Editing a nanobody against Immunity protein 35

The surface this nanobody covered on Immunity protein 35, from Eubacteriales, took in several strands, a helix with exposed hydrophobic side chains, and loops carrying acidic residues. The target sequence may represent one domain of the protein. All structures, and every gain, loss or tie reported here, were computed rather than measured.

Target: MISFEEALEIARQRKEKIDNCTEYENAFVFGFSGDEGYVGGYGHTPVVIRKEDGRVLTMPEFICDGIGKEIRSFDI

Starting nanobody: QVQLVESGGGLVQPGGSLRLSCAASRSISGIYLVGWYRQAPGKERESVASHLIDGSAFYADSVKGRFTISRDNAKNTVYLQMNSLKPEDTAVYYCTTMSRGRPRYSWGQGTQVTVSS

Structure prediction before any mutation:
Amino acid sequence: MISFEEALEIARQRKEKIDNCTEYENAFVFGFSGDEGYVGGYGHTPVVIRKEDGRVLTMPEFICDGIGKEIRSFDI
Amino acid sequence: QVQLVESGGGLVQPGGSLRLSCAASRSISGIYLVGWYRQAPGKERESVASHLIDGSAFYADSVKGRFTISRDNAKNTVYLQMNSLKPEDTAVYYCTTMSRGRPRYSWGQGTQVTVSS
């Protein structure tokens, strides 16, 4: 399993702006509050990091693997 | 956050149909993900159907071809059309949304669907 700090490092390689995290049982999901209401896709989607191995999942992959229970949600 | 209220559940015979509705407390037109999950007794909650803002939809293998998710942005409502229902579909069904900016799920209270003769 990877740590929050390791996951954040991976997420920052994929997404320029991140200001929040929601932790689920099996994943960290990183977002940027400025993306709210944006209708395009590229660069404005959440980054999902699987805890087991640190892989970046697409949202459909995350949905298909199950979300697990929300553990916490916080600002960065 | 968004408050979600499900309706349309009930008791139905195998092979029957139900349409679930989910009323949202605010506009869903900009919401990144809307979806339906279900939880049968003694089982973990599982994804049934999801509809992304880009118009794509995803389904659990067990419901493909039988269930259809849709959203009506004008009515702030998410639907799940369930056809060819089986006893294995018996569960509490939950409506959910996830925003793009802060990707947390919001959950409804659930509606019971029971498929039994």

Numbering runs sequentially along each chain, with no antibody scheme applied. Every edit was in the nanobody, and each mutant was built on the running best, initially the starting sequence.

1. R104W+Y105N. In CDR3, R104 touched target T22 and S73 and formed a salt bridge with E70, while Y105 lay against target Y24, F62 and I67. Against the target, this form was predicted to perform far worse than the running best. No reliable pose emerged, so the structure offered no explanation, though losing a charge pair and an aromatic ring together may have been too much.

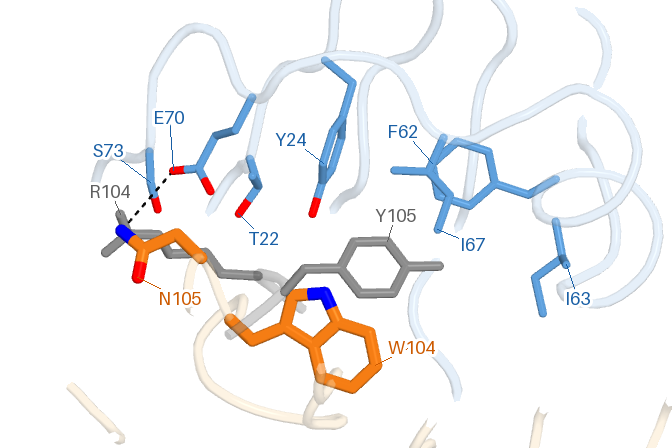
R104W+Y105N near target Y24, F62 and E70, with old side chains gray, new ones orange and target residues blue. The close-ups each come from a single predicted structure, whose polar contacts are dashed; the text counts only contacts that most of the models share.

2. R104N+Y105V. These edits replaced the same salt-bridging arginine and packed tyrosine. They left predicted binding about unchanged and were not kept. N104 touched only target T22, and V105 merely grazed Y24 and E70. New CDR2 contacts with target P60 and I63 may have compensated.

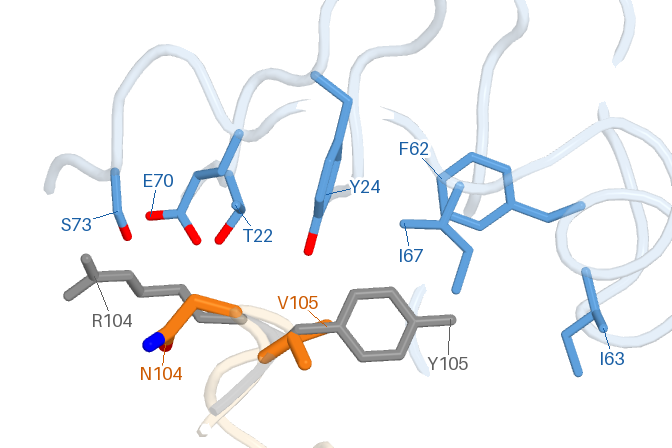
R104N+Y105V near target T22, Y24 and E70.

3. R100G+G101S. In CDR3, R100 lay along target D35, Y38 and H44, hydrogen bonding to the backbones of the last two. The G101 backbone bonded to target N20, F32 and E36. Predicted binding vs. the running best: stronger, so both edits were carried forward. G100 made little contact, but S101 packed against target S33, D35 and E36 and bonded to E36 through its hydroxyl. Either that bond or shedding the bulky arginine could have helped.

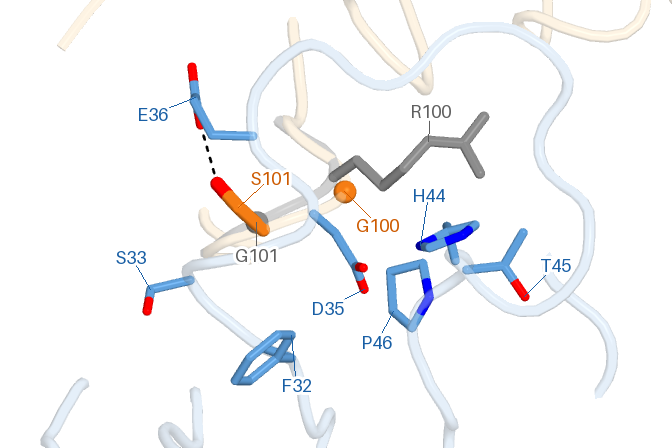
R100G+G101S near target F32, S33, D35 and E36.

4. S101D+Y105P. S101 was hydrogen bonded to target E36, and Y105 rested on target Y24 and I67. This form was predicted to perform far worse than the running best. It had no dependable pose. Aspartate could have been repelled by target D35 and E36, and proline could have distorted CDR3, but neither was tested alone.

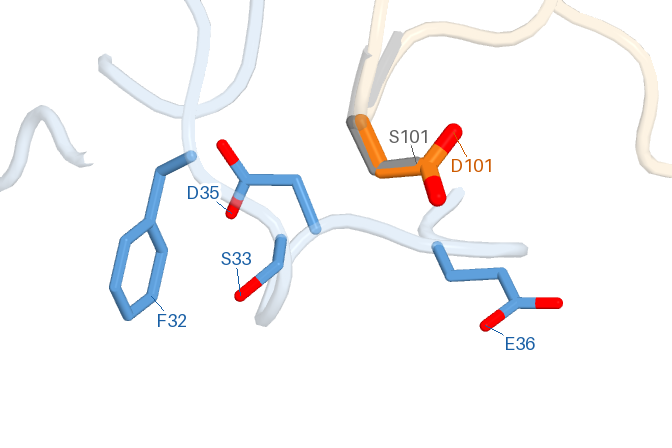
S101D near target S33, D35 and E36.

5. G100A. G100 only brushed target G31, F32, D35 and P46. The edit strengthened predicted binding and joined the running best. The new methyl group packed on target P46, and nanobody Y37 and W107 gained contact with target I67. Alanine probably filled a small gap, and it may also have steadied the loop, being less flexible than glycine.

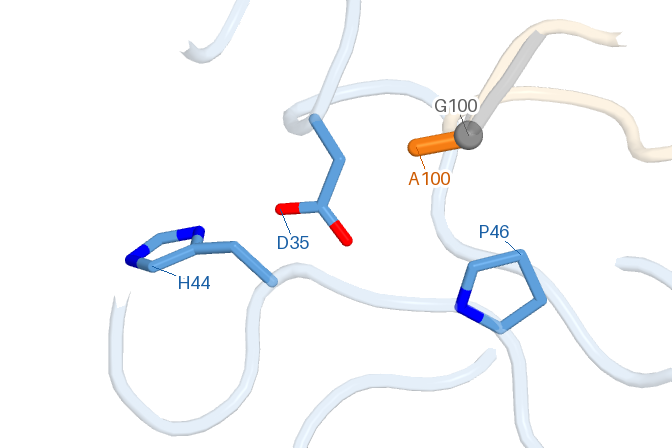
G100A near target D35, H44 and P46.

6. Y32M+S99D. Y32 in CDR1 packed against target T45, P46 and M59, whereas S99 in CDR3 hardly reached target E36 and P46. Computed binding vs. the running best: much weaker. M32 no longer touched target T45, and nanobody L33 and M98 both lost target M59. D99 sat at the edge of target D35 and E36, so charge repulsion may have compounded the poorer packing.

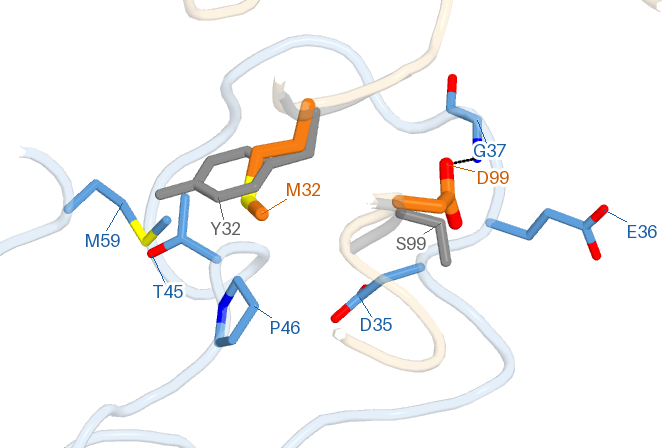
Y32M+S99D near target D35, E36, P46 and M59.

7. Y32R. This single edit replaced the ring covering target T45, P46 and M59. Against the target, the Y32R form was predicted to perform far worse than the running best. Arginine still reached P46 and M59 but lost T45, and the salt bridge from nanobody R26 to target E36 disappeared. A flexible, charged side chain was presumably a poor substitute for a flat ring on this largely nonpolar patch.

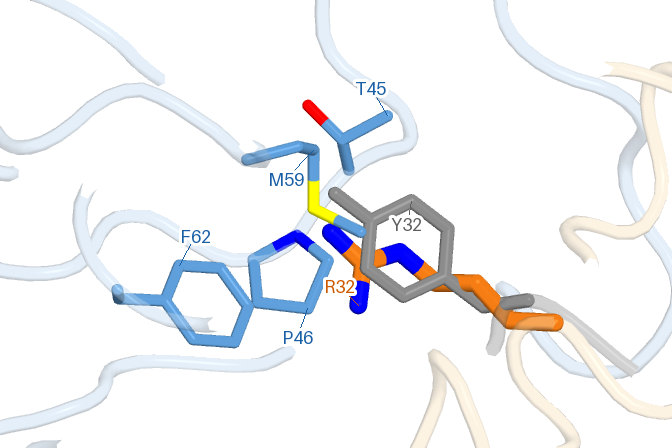
Y32R near target T45, P46 and M59.

8. G30T+Y105F. G30 in CDR1 skimmed target G37 and Y38, and Y105 packed on target Y24 and I67. The pair strengthened modelled binding and was carried forward. T30 settled against target G37, while F105 added target F62 and I63 to the tyrosine's contacts. Removing the hydroxyl plausibly let the ring fit this hydrophobic cluster better, although its contribution was not separated from the threonine's.

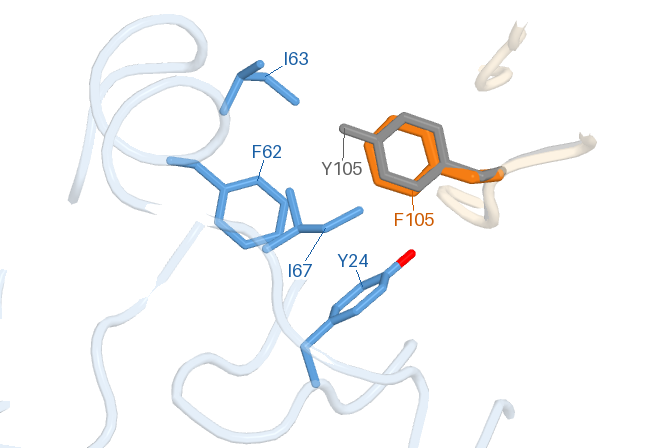
Y105F near target Y24, F62, I63 and I67.

9. F58Y+R104D. F58 in CDR2 covered target M59, P60, I63 and C64, and R104 paired with target E70. Predicted binding vs. the running best: weaker. Y58 kept only P60 and I63. D104 hydrogen bonded to target S73 but put a negative charge beside E70. Since neutral asparagine had been tolerated in mutant 2, repulsion seemed a likelier cost than the missing salt bridge, with Y58 possibly contributing.

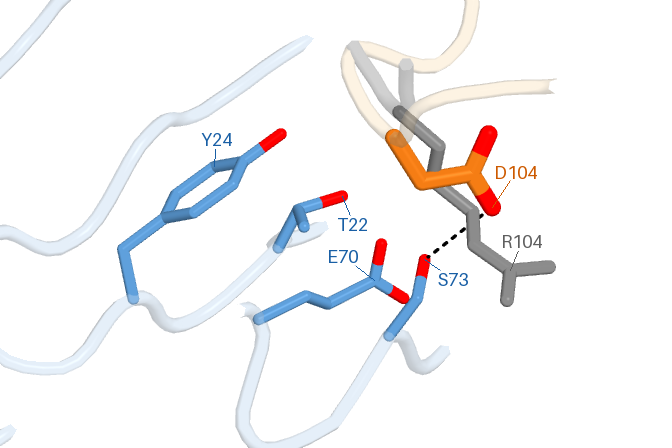
R104D near target T22, E70 and S73.

10. A100R+F105M. A100 touched target P46, and F105 sat among target Y24, F62, I63 and I67. This form was expected to perform worse than the running best. R100 regained its backbone hydrogen bonds to target Y38 and H44, but M105 lost F62 and I63, and nanobody F58 lost much of its hold on the helix. The polar gains apparently did not repay the lost hydrophobic packing.

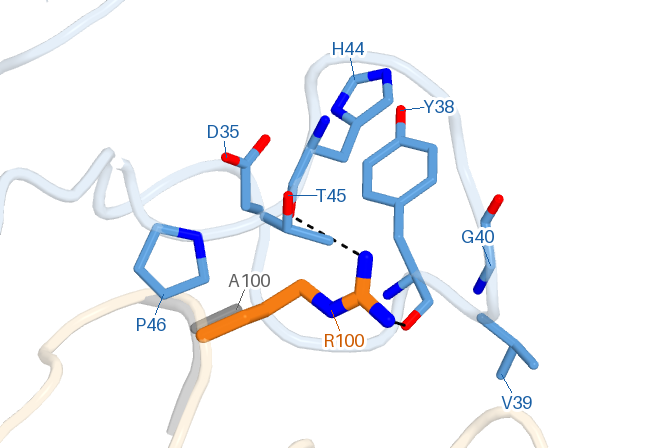
A100R near target D35, Y38, H44 and P46.

11. T30G+A100M. T30 rested on target G37 and A100 on target P46. The edits weakened predicted binding. G30 scarcely touched G37, while M100 left P46 for target D35, Y38, H44 and T45. Nanobody P103 also lost target G31, suggesting that the longer side chain nudged CDR3 out of place.

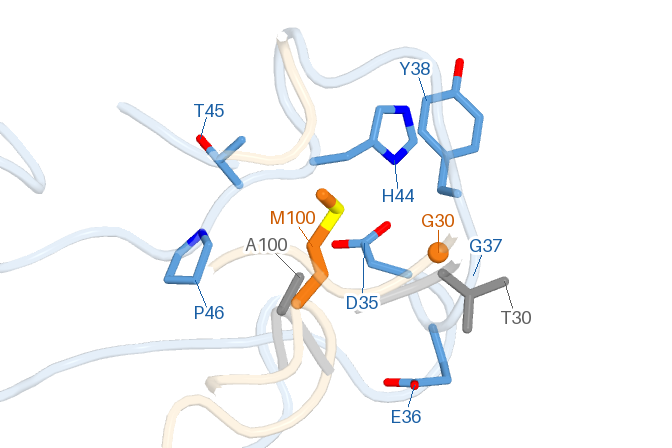
T30G+A100M near target G37, Y38, H44 and P46.

12. F58Y+A100M. F58 spanned target M59, P60, I63 and C64, while A100 met target P46. Modelled binding vs. the running best: weaker. Y58 held only P60, M100 again left P46, and nanobody L33 and F105 both lost target I63. Each edit had now appeared in two weaker mutants, but never alone, so the blame could not be divided.

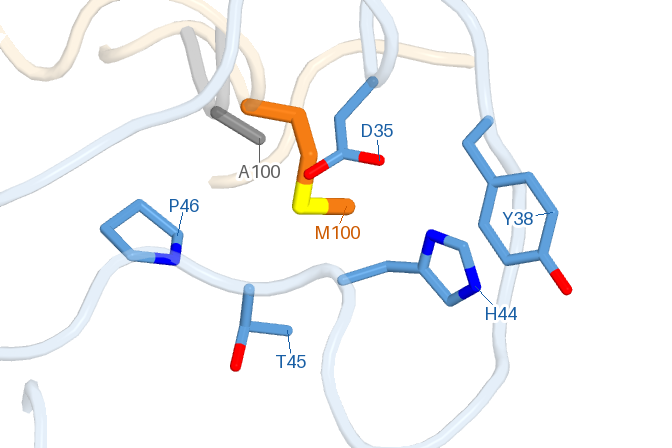
A100M near target D35, H44, T45 and P46.

13. T30G+L52F. T30 packed on target G37, and L52 in CDR2 was in marginal contact with target M59. This form was predicted to perform on a par with the running best and was not kept. G30 made a backbone hydrogen bond with G37. F52 packed on target M59 and P60, but nanobody L33 and F58 lost M59, so the new ring seemingly just took over its neighbours' contacts.

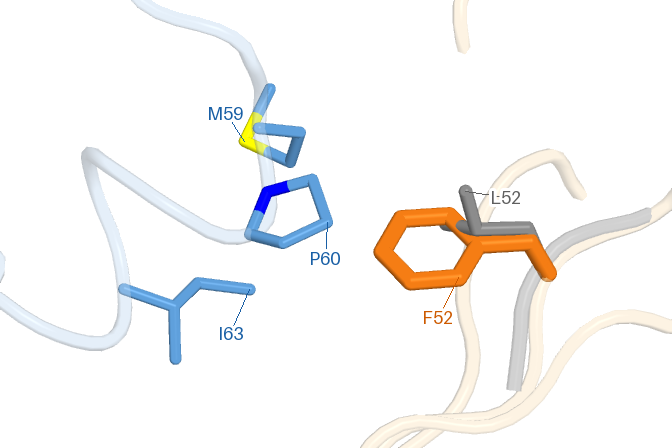
L52F near target M59, P60 and I63.

14. R26N. R26 in CDR1 formed a salt bridge with target E36. The edit left predicted binding essentially unchanged and was not carried forward. N26 made no lasting contact with the target. The bridge was probably worth little, as is common when water competes for exposed charges.

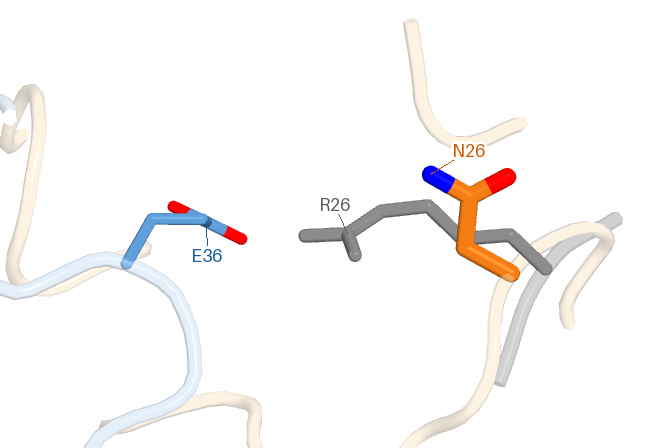
R26N near target E36.

15. R102L. R102 in CDR3 packed on target N20, hydrogen bonded to S73 and formed a salt bridge with D75. Computed binding vs. the running best: equivalent, so arginine stayed. L102 only grazed target N20, T22 and S73. No new contacts accounted for the tie, suggesting that these polar interactions added little overall.

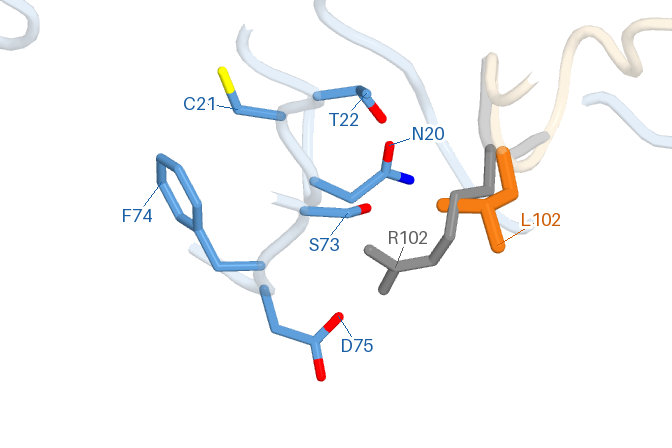
R102L near target N20, S73 and D75.

16. Y32R+D54F. Y32 covered target T45, P46 and M59, and D54 in CDR2 just reached target V39. This form was predicted to perform far worse than the running best. F54 packed on target V39 and G40, but R32 kept only T45. Y32R alone had caused a large drop, so it probably sufficed to explain this one.

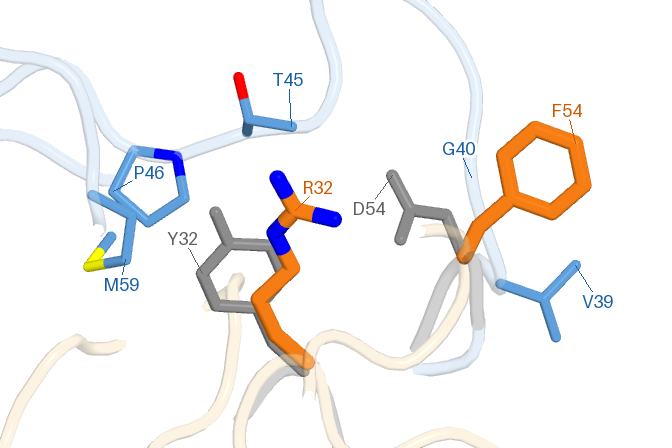
Y32R+D54F near target V39, G40, T45 and P46.

17. F58V. The F58 ring lay across target M59, P60, I63 and C64. The edit left modelled binding about the same and was not kept. V58 touched only P60, which nanobody L52 now also reached. Despite its broad footprint, the ring appeared dispensable. If tyrosine had hurt here, its hydroxyl may have been the cause.

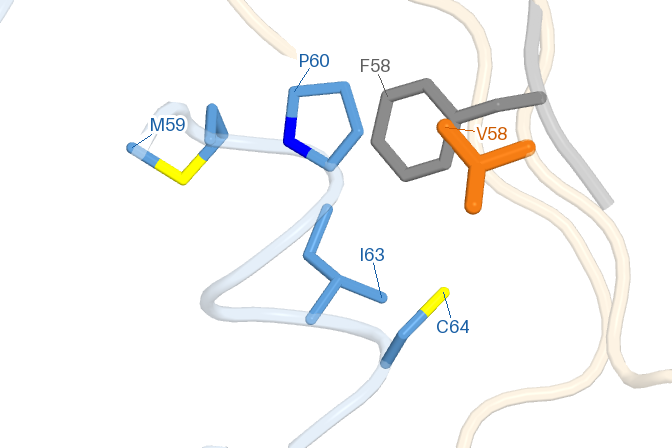
F58V near target M59, P60, I63 and C64.

18. I53Y+F105Y. I53 in CDR2 touched target V39, and F105 contacted target Y24, F62, I63 and I67. Predicted binding vs. the running best: weaker. Y53 spread over target V39, G40, G41 and T45, but Y105 retained only I67. Together with mutant 8, this suggested that the cluster preferred phenylalanine to tyrosine, though both comparisons involved a second edit.

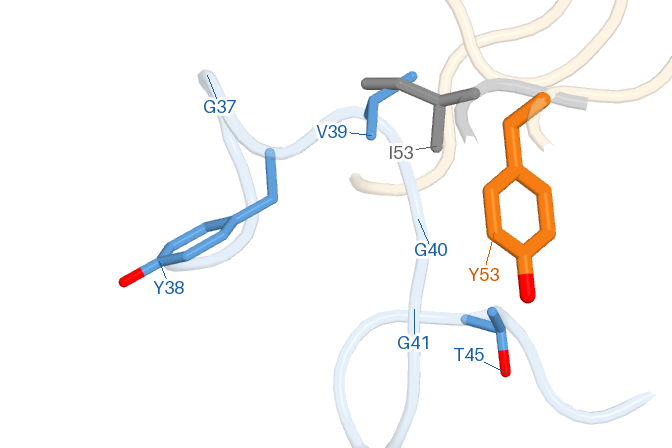
I53Y near target V39, G40, G41 and T45.

19. Y32I+P103Q. Y32 packed on target T45, P46 and M59. P103 in CDR3 lay on target V29, G31 and P46, with a backbone hydrogen bond to Y24. This form was predicted to perform far worse than the running best. I32 kept only P46, Q103 lost G31, and nanobody F58 lost much of its helix contact. Removing the tyrosine could have been enough, so the value of the rigid proline remained uncertain.

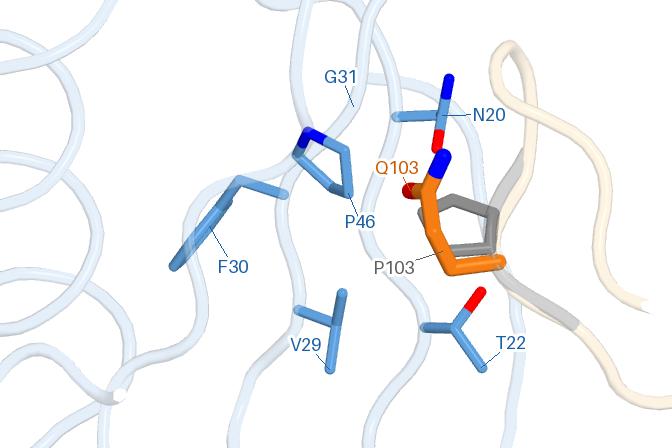
P103Q near target V29, G31 and P46.

The best design overall was mutant 8, carrying G30T+R100A+G101S+Y105F relative to the start. Its modelled interface was confident, and its predicted binding was far stronger than the starting nanobody's.

Final nanobody: QVQLVESGGGLVQPGGSLRLSCAASRSISTIYLVGWYRQAPGKERESVASHLIDGSAFYADSVKGRFTISRDNAKNTVYLQMNSLKPEDTAVYYCTTMSASRPRFSWGQGTQVTVSS

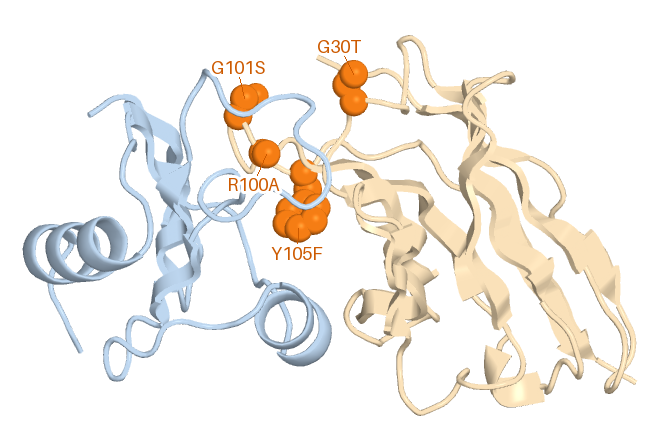
The final complex, with the target pale blue, the nanobody pale orange and side chains that differ from the start as orange spheres.

For this target, the predictions favored close packing around P46 and the hydrophobic helix. Nanobody Y32, over target T45, P46 and M59, was the clearest residue to keep: every mutant replacing it fared far worse, though only arginine was tested alone. Position 100 favored a small side chain against target P46, with alanine beating glycine directly and longer residues appearing only in less favorable combinations. With less certainty, the predictions favored phenylalanine at 105 against target Y24, F62, I63 and I67, serine at 101 to hydrogen bond with target E36, and retaining proline at 103.

The salt bridges from nanobody R26 and R102 and the ring at 58 could each be given up with little predicted change. The things to avoid were replacing Y32, adding bulk at 100 and, judging from paired edits, placing aspartate at 99, 101 or 104, near the target's acidic D35, E36 and E70.